# Mutating a nanobody against serine acetyltransferase

Our target is serine acetyltransferase from Geobacteraceae.

Target sequence: MKTPCNQYLKFDLYRYFYPNDAVNSISSLGKVKKIFLTQGIWALIVYRAGSWCVRNKKQFGPLVKVLLPLITIWQKLVEMTTGIEIPFTAKIGRGLYIGHFGQIILSPMAVLGECCNISQGVTIGQAGRGDQQFVPVIGDRVYIGPGAKLFGKIVVGNDVAIGANAVVTRDLPNNAVAVGIPAKIINFGSSRDFVNFNKNKM

Starting nanobody, numbered sequentially along the chain: EVQLVESGGGLVQAGGSLRLSCVASGIISDDQALAWYRQPPGNERDWVATIIKDETSYADSVKGRFTVSRDNAKNTLYLQMNSLEPEDTATYYCWDWDNDIWGQGTLVTVSS

Folding the sequences together gives this model.
Amino acid sequence: MKTPCNQYLKFDLYRYFYPNDAVNSISSLGKVKKIFLTQGIWALIVYRAGSWCVRNKKQFGPLVKVLLPLITIWQKLVEMTTGIEIPFTAKIGRGLYIGHFGQIILSPMAVLGECCNISQGVTIGQAGRGDQQFVPVIGDRVYIGPGAKLFGKIVVGNDVAIGANAVVTRDLPNNAVAVGIPAKIINFGSSRDFVNFNKNKM
Amino acid sequence: EVQLVESGGGLVQAGGSLRLSCVASGIISDDQALAWYRQPPGNERDWVATIIKDETSYADSVKGRFTVSRDNAKNTLYLQMNSLEPEDTATYYCWDWDNDIWGQGTLVTVSS
């Protein structure tokens, strides 16, 4: 199902407001407090604003020309204070959850599906030299554990769980659990125990 | 140096079945992840199925119709393809995930 562009941030915030099936409501003050105190949300707000500007340059050119420099300054402040670098050109589906903050680095070419989890120390980057420089394409509901490194021309399937500090350089099929350096597939237990949210809200 | 050789491809009518084999020149262990991929004409390779030990995972497009299995005594990976559709037409490759070794592929054509 295609999510309207103005609703991507809404579903990102829902990952924080409704973290499991037991949480069905949150007060307006609770929402404001969560946004103010959660560095991952700061990074998501700036990323979604900047990404909208990049995607809408042609239709809203004069407005974007004024806004994009301001949003870029804002992005740099967020990067400096949180250690979260998500370029405006990264293609990230709705409902991204950023656990903690610090040393989170995504390539400008990164592709992530819906309802993914990333955390402190995660790098999604290109690998290789010369004409073999590619970045991962990551599916839906993927759990990327703290410190995990994903490099190269790889496809990560849906519902994959990647262990802490794992180095992934090869394709991971749907439901795989992968750990280690280099990462090895250890089973097909999926990400279901790690990627949590109230399914009725999404 | 391990080599993988696929066989069993051919022409089959929609609704039919085929069984693909992938024979390894070396010993296959349960700890190795072995996979089937397919490349439709003019398209990129798509993941089909993966097996490690007794656990399997399938692409949504083939789930319920395809079954991956292996016989370690024969160093062979199998793909049983049932209820074939024209969209299944592709060159099918086996892949030794752990060693990053690909077979040469076997062509499957499903006519309507």
């Amino acid at each position: 199902m295609k999510t309207p562009c103005n609703q991507y941030l809404k579903f990102d915030l829902y990952r924080y407001f409704y973290p499991n099936d037991a949480v069905n409501s949150i007060s307006s003050l609770g929402k404001v407090k969560k946004i103010f105190l959660t560095q991952g949300i700061w990074a998501l707000i700036v990323y979604r604003a900047g990404s909208w500007c990049v995607r809408n340059k042609k239709q809203f050119g004069p407005l974007v020309k004024v806004l994009l420099p301001l949003i870029t300054i804002w992005q740099k402040l967020v990067e400096m204070t949180t250690g979260i670098e998500i370029p405006f050109t990264a293609k990230i589906g709705r409902g991204l959850y950023i656990g903690h903050f610090g040393q989170i680095i995504l390539s400008p070419m990164a592709v992530l599906g819906e309802c993914c989890n990333i955390s402190q120390g995660v790098t999604i980057g290109q690998a290789g030299r010369g004409d073999q420089q590619f970045v991962p394409v990551i599916g839906d509901r993927v759990y990327i554990g703290p410190g995990a490194k994903l490099f190269g021309k790889i496809v990560v399937g849906n519902d994959v769980a990647i262990g802490a500090n794992a180095v992934v350089t090869r394709d991971l099929p749907n439901n795989a659990v992968a750990v280690g350096i280099p990462a090895k597939i250890i089973n097909f237990g999926s990400s279901r125990d790690f990627v949590n949210f109230n399914k009725n809200k999404m | 140096e391990v080599q993988l050789v696929e066989s069993g491809g051919g022409l089959v009518q929609a609704g039919g079945s085929l069984r693909l084999s992938c024979v390894a020149s070396g010993i296959i262990s349960d700890d190795q992840a072995l996979a089937w991929y397919r490349q439709p004409p003019g398209n990129e390779r798509d993941w089909v199925a993966t097996i490690i030990k007794d656990e399997t995972s399938y692409a949504d497009s083939v789930k319920g119709r395809f079954t991956v299995s292996r016989d370690n005594a024969k160093n062979t990976l199998y793909l049983q393809m049932n209820s074939l559709e024209p969209e299944d037409t592709a060159t099918y490759y086996c892949w030794d995930w752990d060693n990053d070794i690909w077979g040469q592929g076997t062509l499957v054509t499903v006519s309507s």

Every structure and binding effect we discuss is computed rather than measured.

## Trial 1: A to M at position 33, I to L at position 52

With these mutations in CDR1 and CDR2, the nanobody is predicted to bind far more weakly than the start. Its A33 originally grazes target I185, while I52 rests against target I185 and F188. The variant has no reliable placement. A long methionine may crowd this hydrophobic patch, but we cannot separate the two mutations.

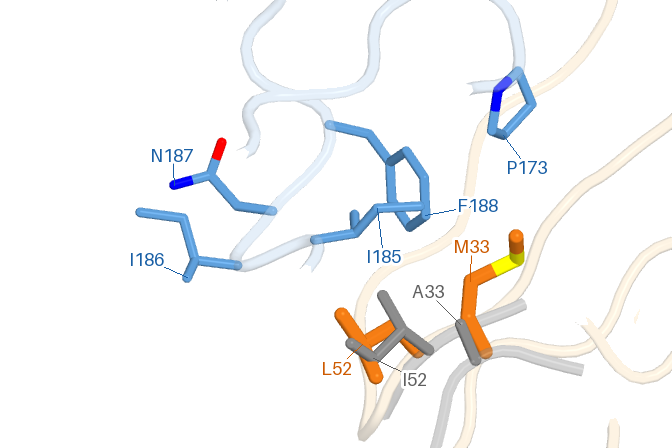
I to L at position 52 and A to M at position 33 near target I185 and F188, with old side chains gray, new ones orange and target residues blue. In every panel, a dashed line is a polar contact in that particular model; the text follows the consensus of the predictions, so the two can differ.

## Trial 2: Y to W at position 58, D to G at position 100

This CDR2 and CDR3 pair leaves predicted binding about level, so we keep the start. Before and after, binder position 58 only brushes target N174, and position 100 only brushes target R170. Contacts this marginal may explain why such different side chains change so little.

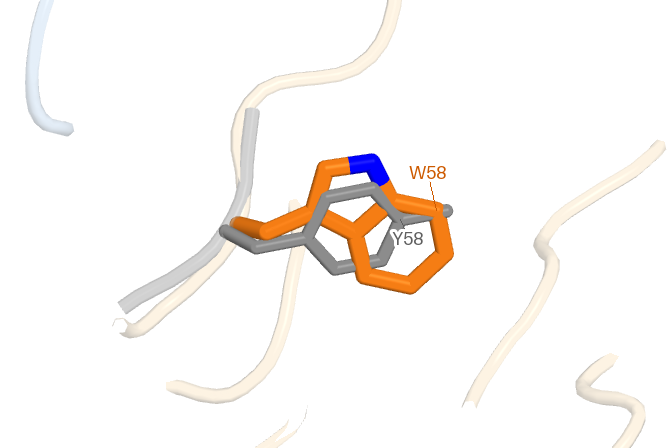
Y to W at position 58, with no target residue close enough to draw.

## Trial 3: T to D at position 56, D to S at position 100

Moving an acid from CDR3 to CDR2 puts the design far behind in the prediction. Binder T56 lightly touches target F188, and D100 lightly touches target R170, but the variant's position is uncertain. Since glycine was tolerated at 100, we might suspect the new charge near an aromatic ring.

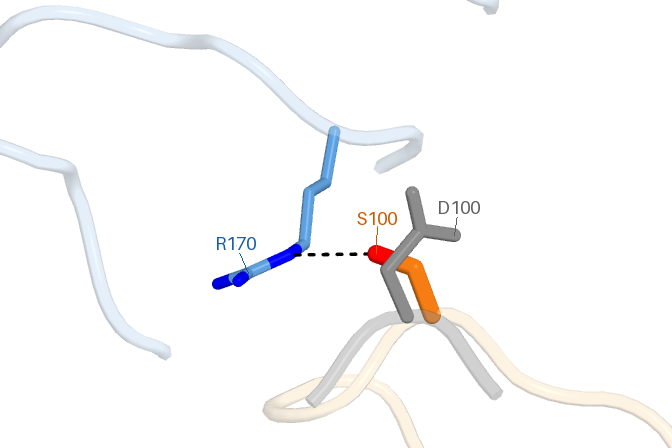
D to S at position 100 beside target R170.

## Trial 4: T to V at position 50, D to P at position 100

This variant underperforms the start in silico. Binder T50, in CDR2, lies against target P173 and F188, while D100 is peripheral. Valine keeps threonine's shape without its hydroxyl, and proline restricts the CDR3 backbone. Either could matter, and no dependable complex emerges to tell us which.

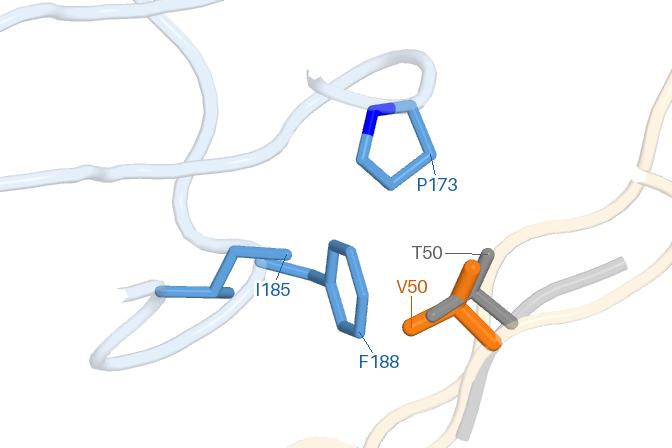
T to V at position 50 near target P173, I185 and F188.

## Trial 5: E to A at position 55, T to D at position 56

Mutating these CDR2 neighbours gives a design predicted to bind much worse, and the start remains the running best. Binder E55 leans on target N187 and F188 and hydrogen-bonds to the F188 backbone. Alanine lacks that reach, and aspartate again replaces T56 near F188. The variant cannot be placed reliably, and both mutations are suspects.

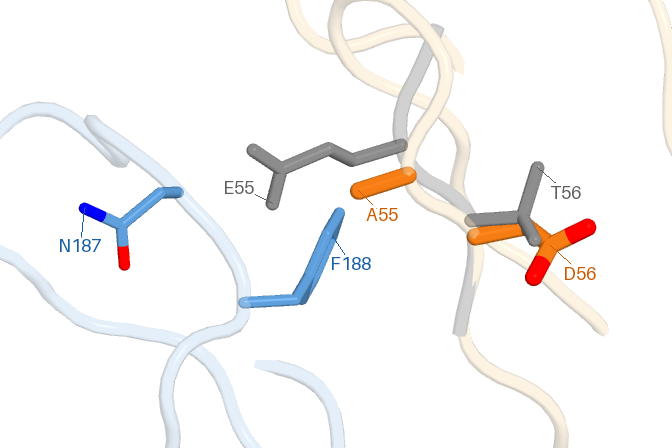
E to A at position 55 and T to D at position 56 near target N187 and F188.

## Trial 6: I to L at position 52, W to R at position 95

Together these come out ahead in the prediction, giving a new running best. In CDR2, position 52 shifts from target I185 and F188 to I185 and I186, so leucine may fit the target's strand better. In CDR3, W95 lay against target D171, whereas arginine only skims D171 and R170. We cannot divide the credit, but leucine's presence here points to methionine as the likelier trouble in trial 1.

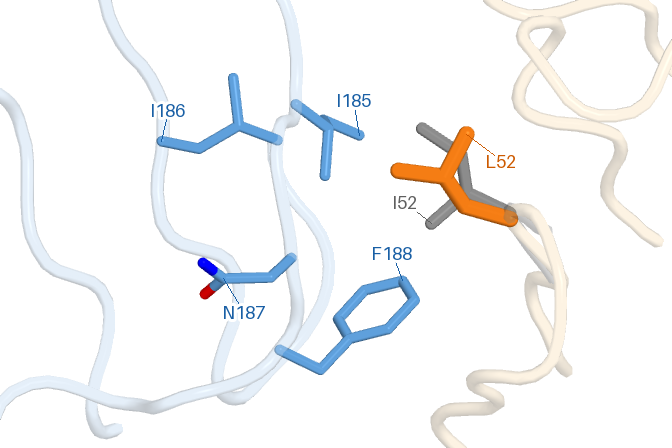
I to L at position 52 near target I185, I186, N187 and F188.

## Trial 7: S to H at position 57, D to E at position 98

Against the new running best, this pair is predicted to bind far more weakly. Binder S57, in CDR2, hydrogen-bonds to the backbone of target N174 and sits against F188. D98, in CDR3, makes a salt bridge with target K184 and a backbone hydrogen bond to R170. The larger replacements might disturb either geometry, though the modelled complex is too uncertain to say.

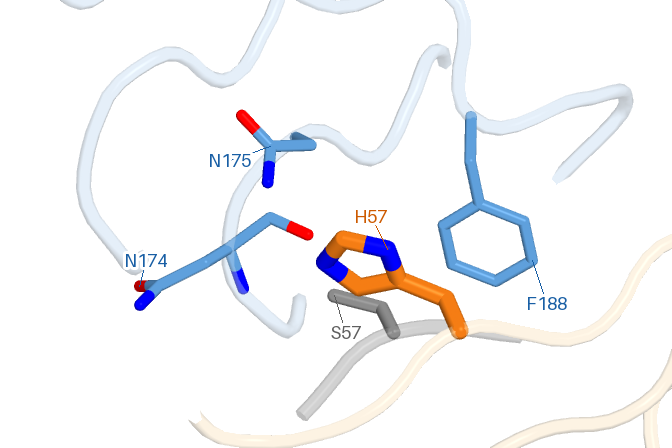
S to H at position 57 near target N174, N175 and F188.

## Trial 8: S to G at position 57, D to Y at position 100

These mutations underperform badly in silico, with no trustworthy placement. Glycine removes the binder side chain that sits by target N174 and F188. Tyrosine puts an uncharged ring where D100 now rests against target R170. A larger and a smaller residue at 57 have both accompanied losses, hinting that serine's small hydroxyl side chain matters.

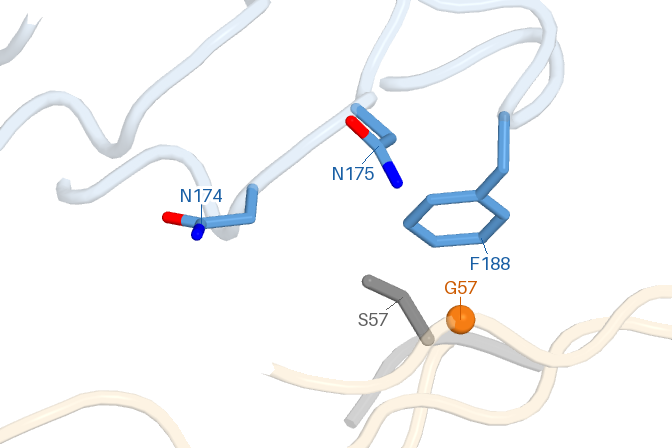
S to G at position 57 near target N174, N175 and F188.

## Trial 9: Q to N at position 32, T to V at position 56

This design is predicted to bind more tightly, and both mutations carry forward. In CDR1, Q32 has no consistent contact, while N32 just reaches target K184. V56 grazes target F188 as threonine did, though a nonpolar side chain may suit the ring better. Elsewhere, binder L52 gains contact with F188 and E55 loses its packing against target N187. These small shifts do not single out a cause.

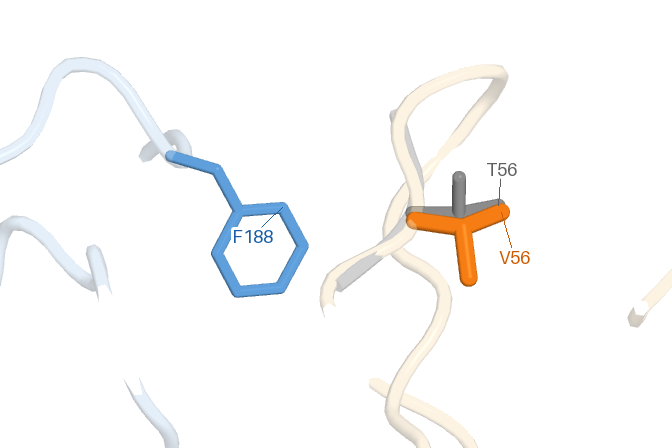
T to V at position 56 beside target F188.

## Trial 10: L to I at position 52, V to T at position 56

Restoring both original CDR2 residues comes out behind in the prediction, so L52 and V56 stay. Leucine contacts target I185, I186 and F188, whereas isoleucine misses I185. Position 56 remains a glancing contact. Binder E55 also stops packing against F188, although W97 picks up target A183. Poorer coverage of the hydrophobic patch is a plausible explanation.

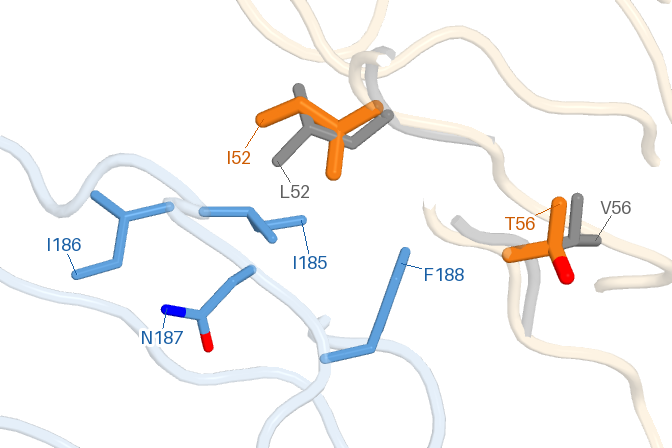
L to I at position 52 and V to T at position 56 near target I185, I186 and F188.

## Trial 11: V to T at position 56, S to D at position 57

Here the nanobody is predicted to bind much worse, and its placement becomes uncertain. Threonine at 56, on the edge of target F188, was compatible with a defined complex before. Suspicion therefore falls on aspartate, which brings a charge against F188 and cannot donate a hydrogen bond to the target's N174 backbone as serine can.

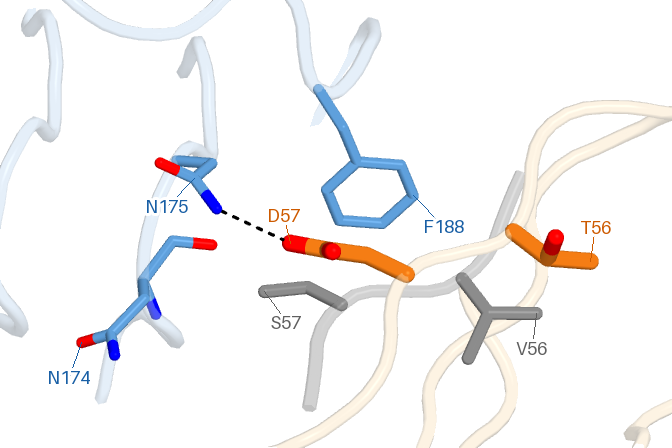
S to D at position 57 and V to T at position 56 near target N174 and F188.

## Trial 12: R to W at position 95, W to H at position 97

This CDR3 pair outperforms the running best in silico and replaces it. Binder R95 holds a positive charge near target R170, whereas tryptophan settles against R170 and D171, plausibly relieving repulsion. The smaller H97 gives up tryptophan's packing with target D171, L172 and K184. It keeps the packing with R170 and I185, and the hydrogen bonds to R170 and the D171 backbone.

Meanwhile, binder A33 closes against target I185, and framework Y37 regains its hydrogen bond to D171. The two mutations may work together, and neither is tested alone.

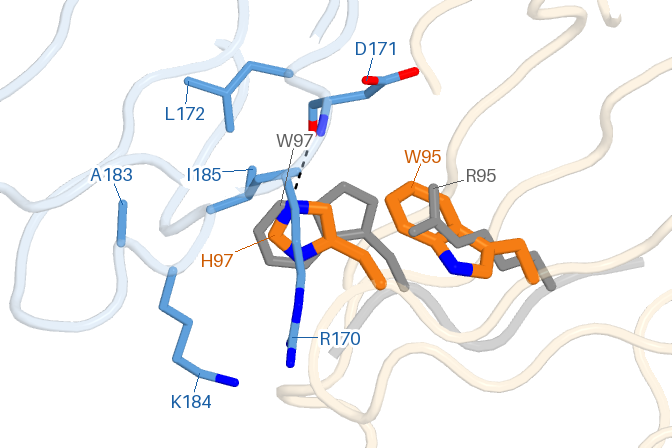
W to H at position 97 and R to W at position 95 near target R170, D171, K184 and I185.

## Trial 13: T to P at position 50, L to K at position 52

These CDR2 mutations fall far behind in the prediction, leaving no credible complex. Binder T50 and L52 together cover target P173, I185, I186 and F188. Proline may distort the nanobody's backbone, and lysine would bring a charge onto that nonpolar surface.

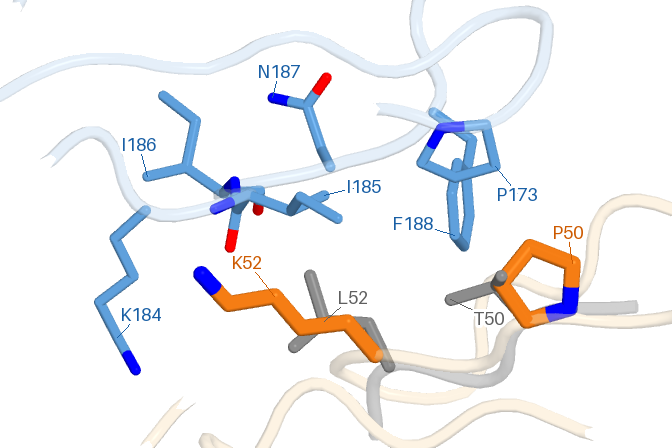
L to K at position 52 and T to P at position 50, laid onto the earlier design's pose near target P173, I185 and F188.

## Trial 14: Y to H at position 58, N to D at position 99

With this pair, the design is predicted to bind better and becomes the running best. Binder position 58 still only skims target N174, and position 99, in CDR3, still only skims target R170. An extra acid near that arginine could help, but the contacts themselves do not explain the gain.

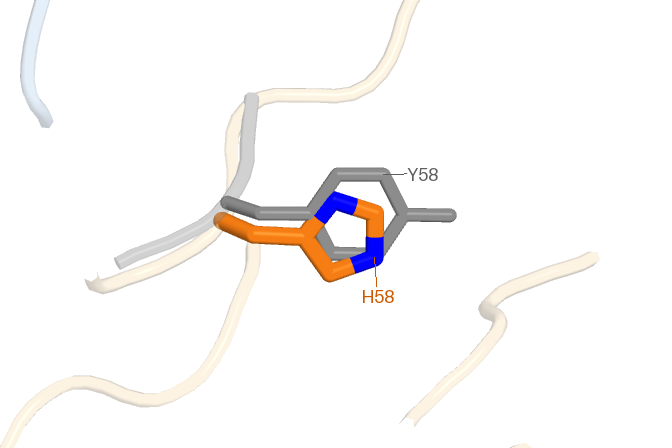
Y to H at position 58, with no target residue close enough to draw.

## Trial 15: I to V at position 51, D to T at position 100

This variant underperforms by a wide margin in silico, and we discard it. Binder position 51, in CDR2, grazes target F188 either way, and threonine lies against target R170 as aspartate did. N32 gains a hydrogen bond to target K184, while W95 loses contact with D171. Removing a charge beside R170 might hurt, but glycine was tolerated there earlier, and the contacts leave so large a drop unexplained.

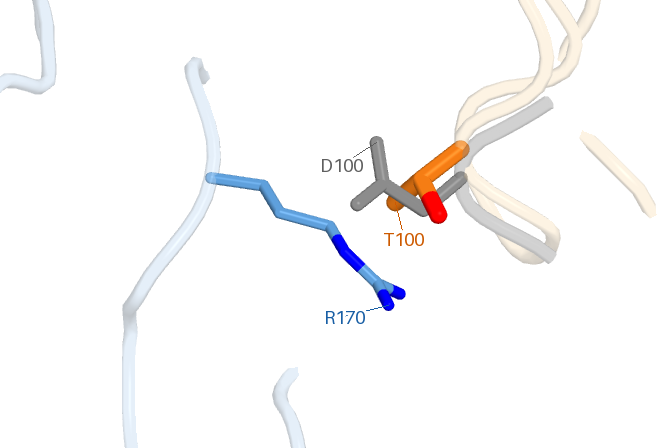
D to T at position 100 beside target R170.

## The resulting design

The overall best comes from trial 14 and is predicted to bind far more tightly than the start, with a confidently modelled interface. It carries the new residues N32, L52, V56, H58, H97 and D99.

Its sequence is: EVQLVESGGGLVQAGGSLRLSCVASGIISDDNALAWYRQPPGNERDWVATILKDEVSHADSVKGRFTVSRDNAKNTLYLQMNSLEPEDTATYYCWDHDDDIWGQGTLVTVSS

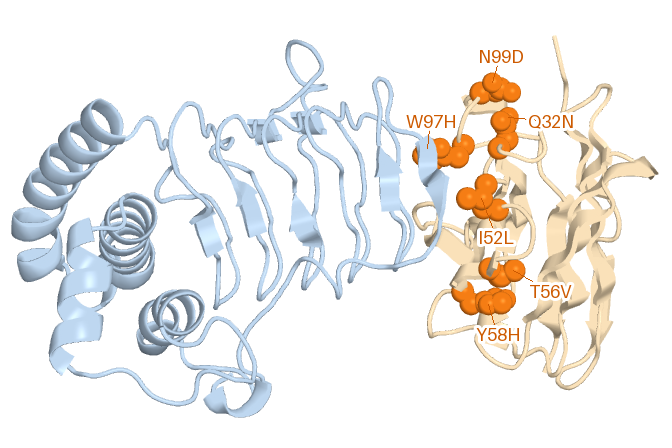
The final complex, with the target pale blue, the binder pale orange and side chains that differ from the start as orange spheres.

## What this target wants from a binder

Remembering that every mutation came with a partner, what do the predictions favor? First, they favor compact, uncharged cover for target P173, I185, I186 and F188. The binder supplies A33, T50 and L52, with framework W47 against P173 and N174, and valine at the edge at 56. Small S57 and long E55 hydrogen-bond to the target backbone at N174 and F188.

Second, they favor aromatic and hydrogen-bonding groups around target R170 and D171, here binder W95, H97 and Y37. Acids meet the target's positive charges: D98 pairs with K184, framework E44 pairs with K153, and D100 rests against R170. The backbones of binder D98 and D31 add hydrogen bonds to R170 and K184, respectively.

The predictions argue against replacing S57, and more tentatively against bulk at 33, charge at 52 or 56, proline at 50 or 100, and a positive side chain facing target R170.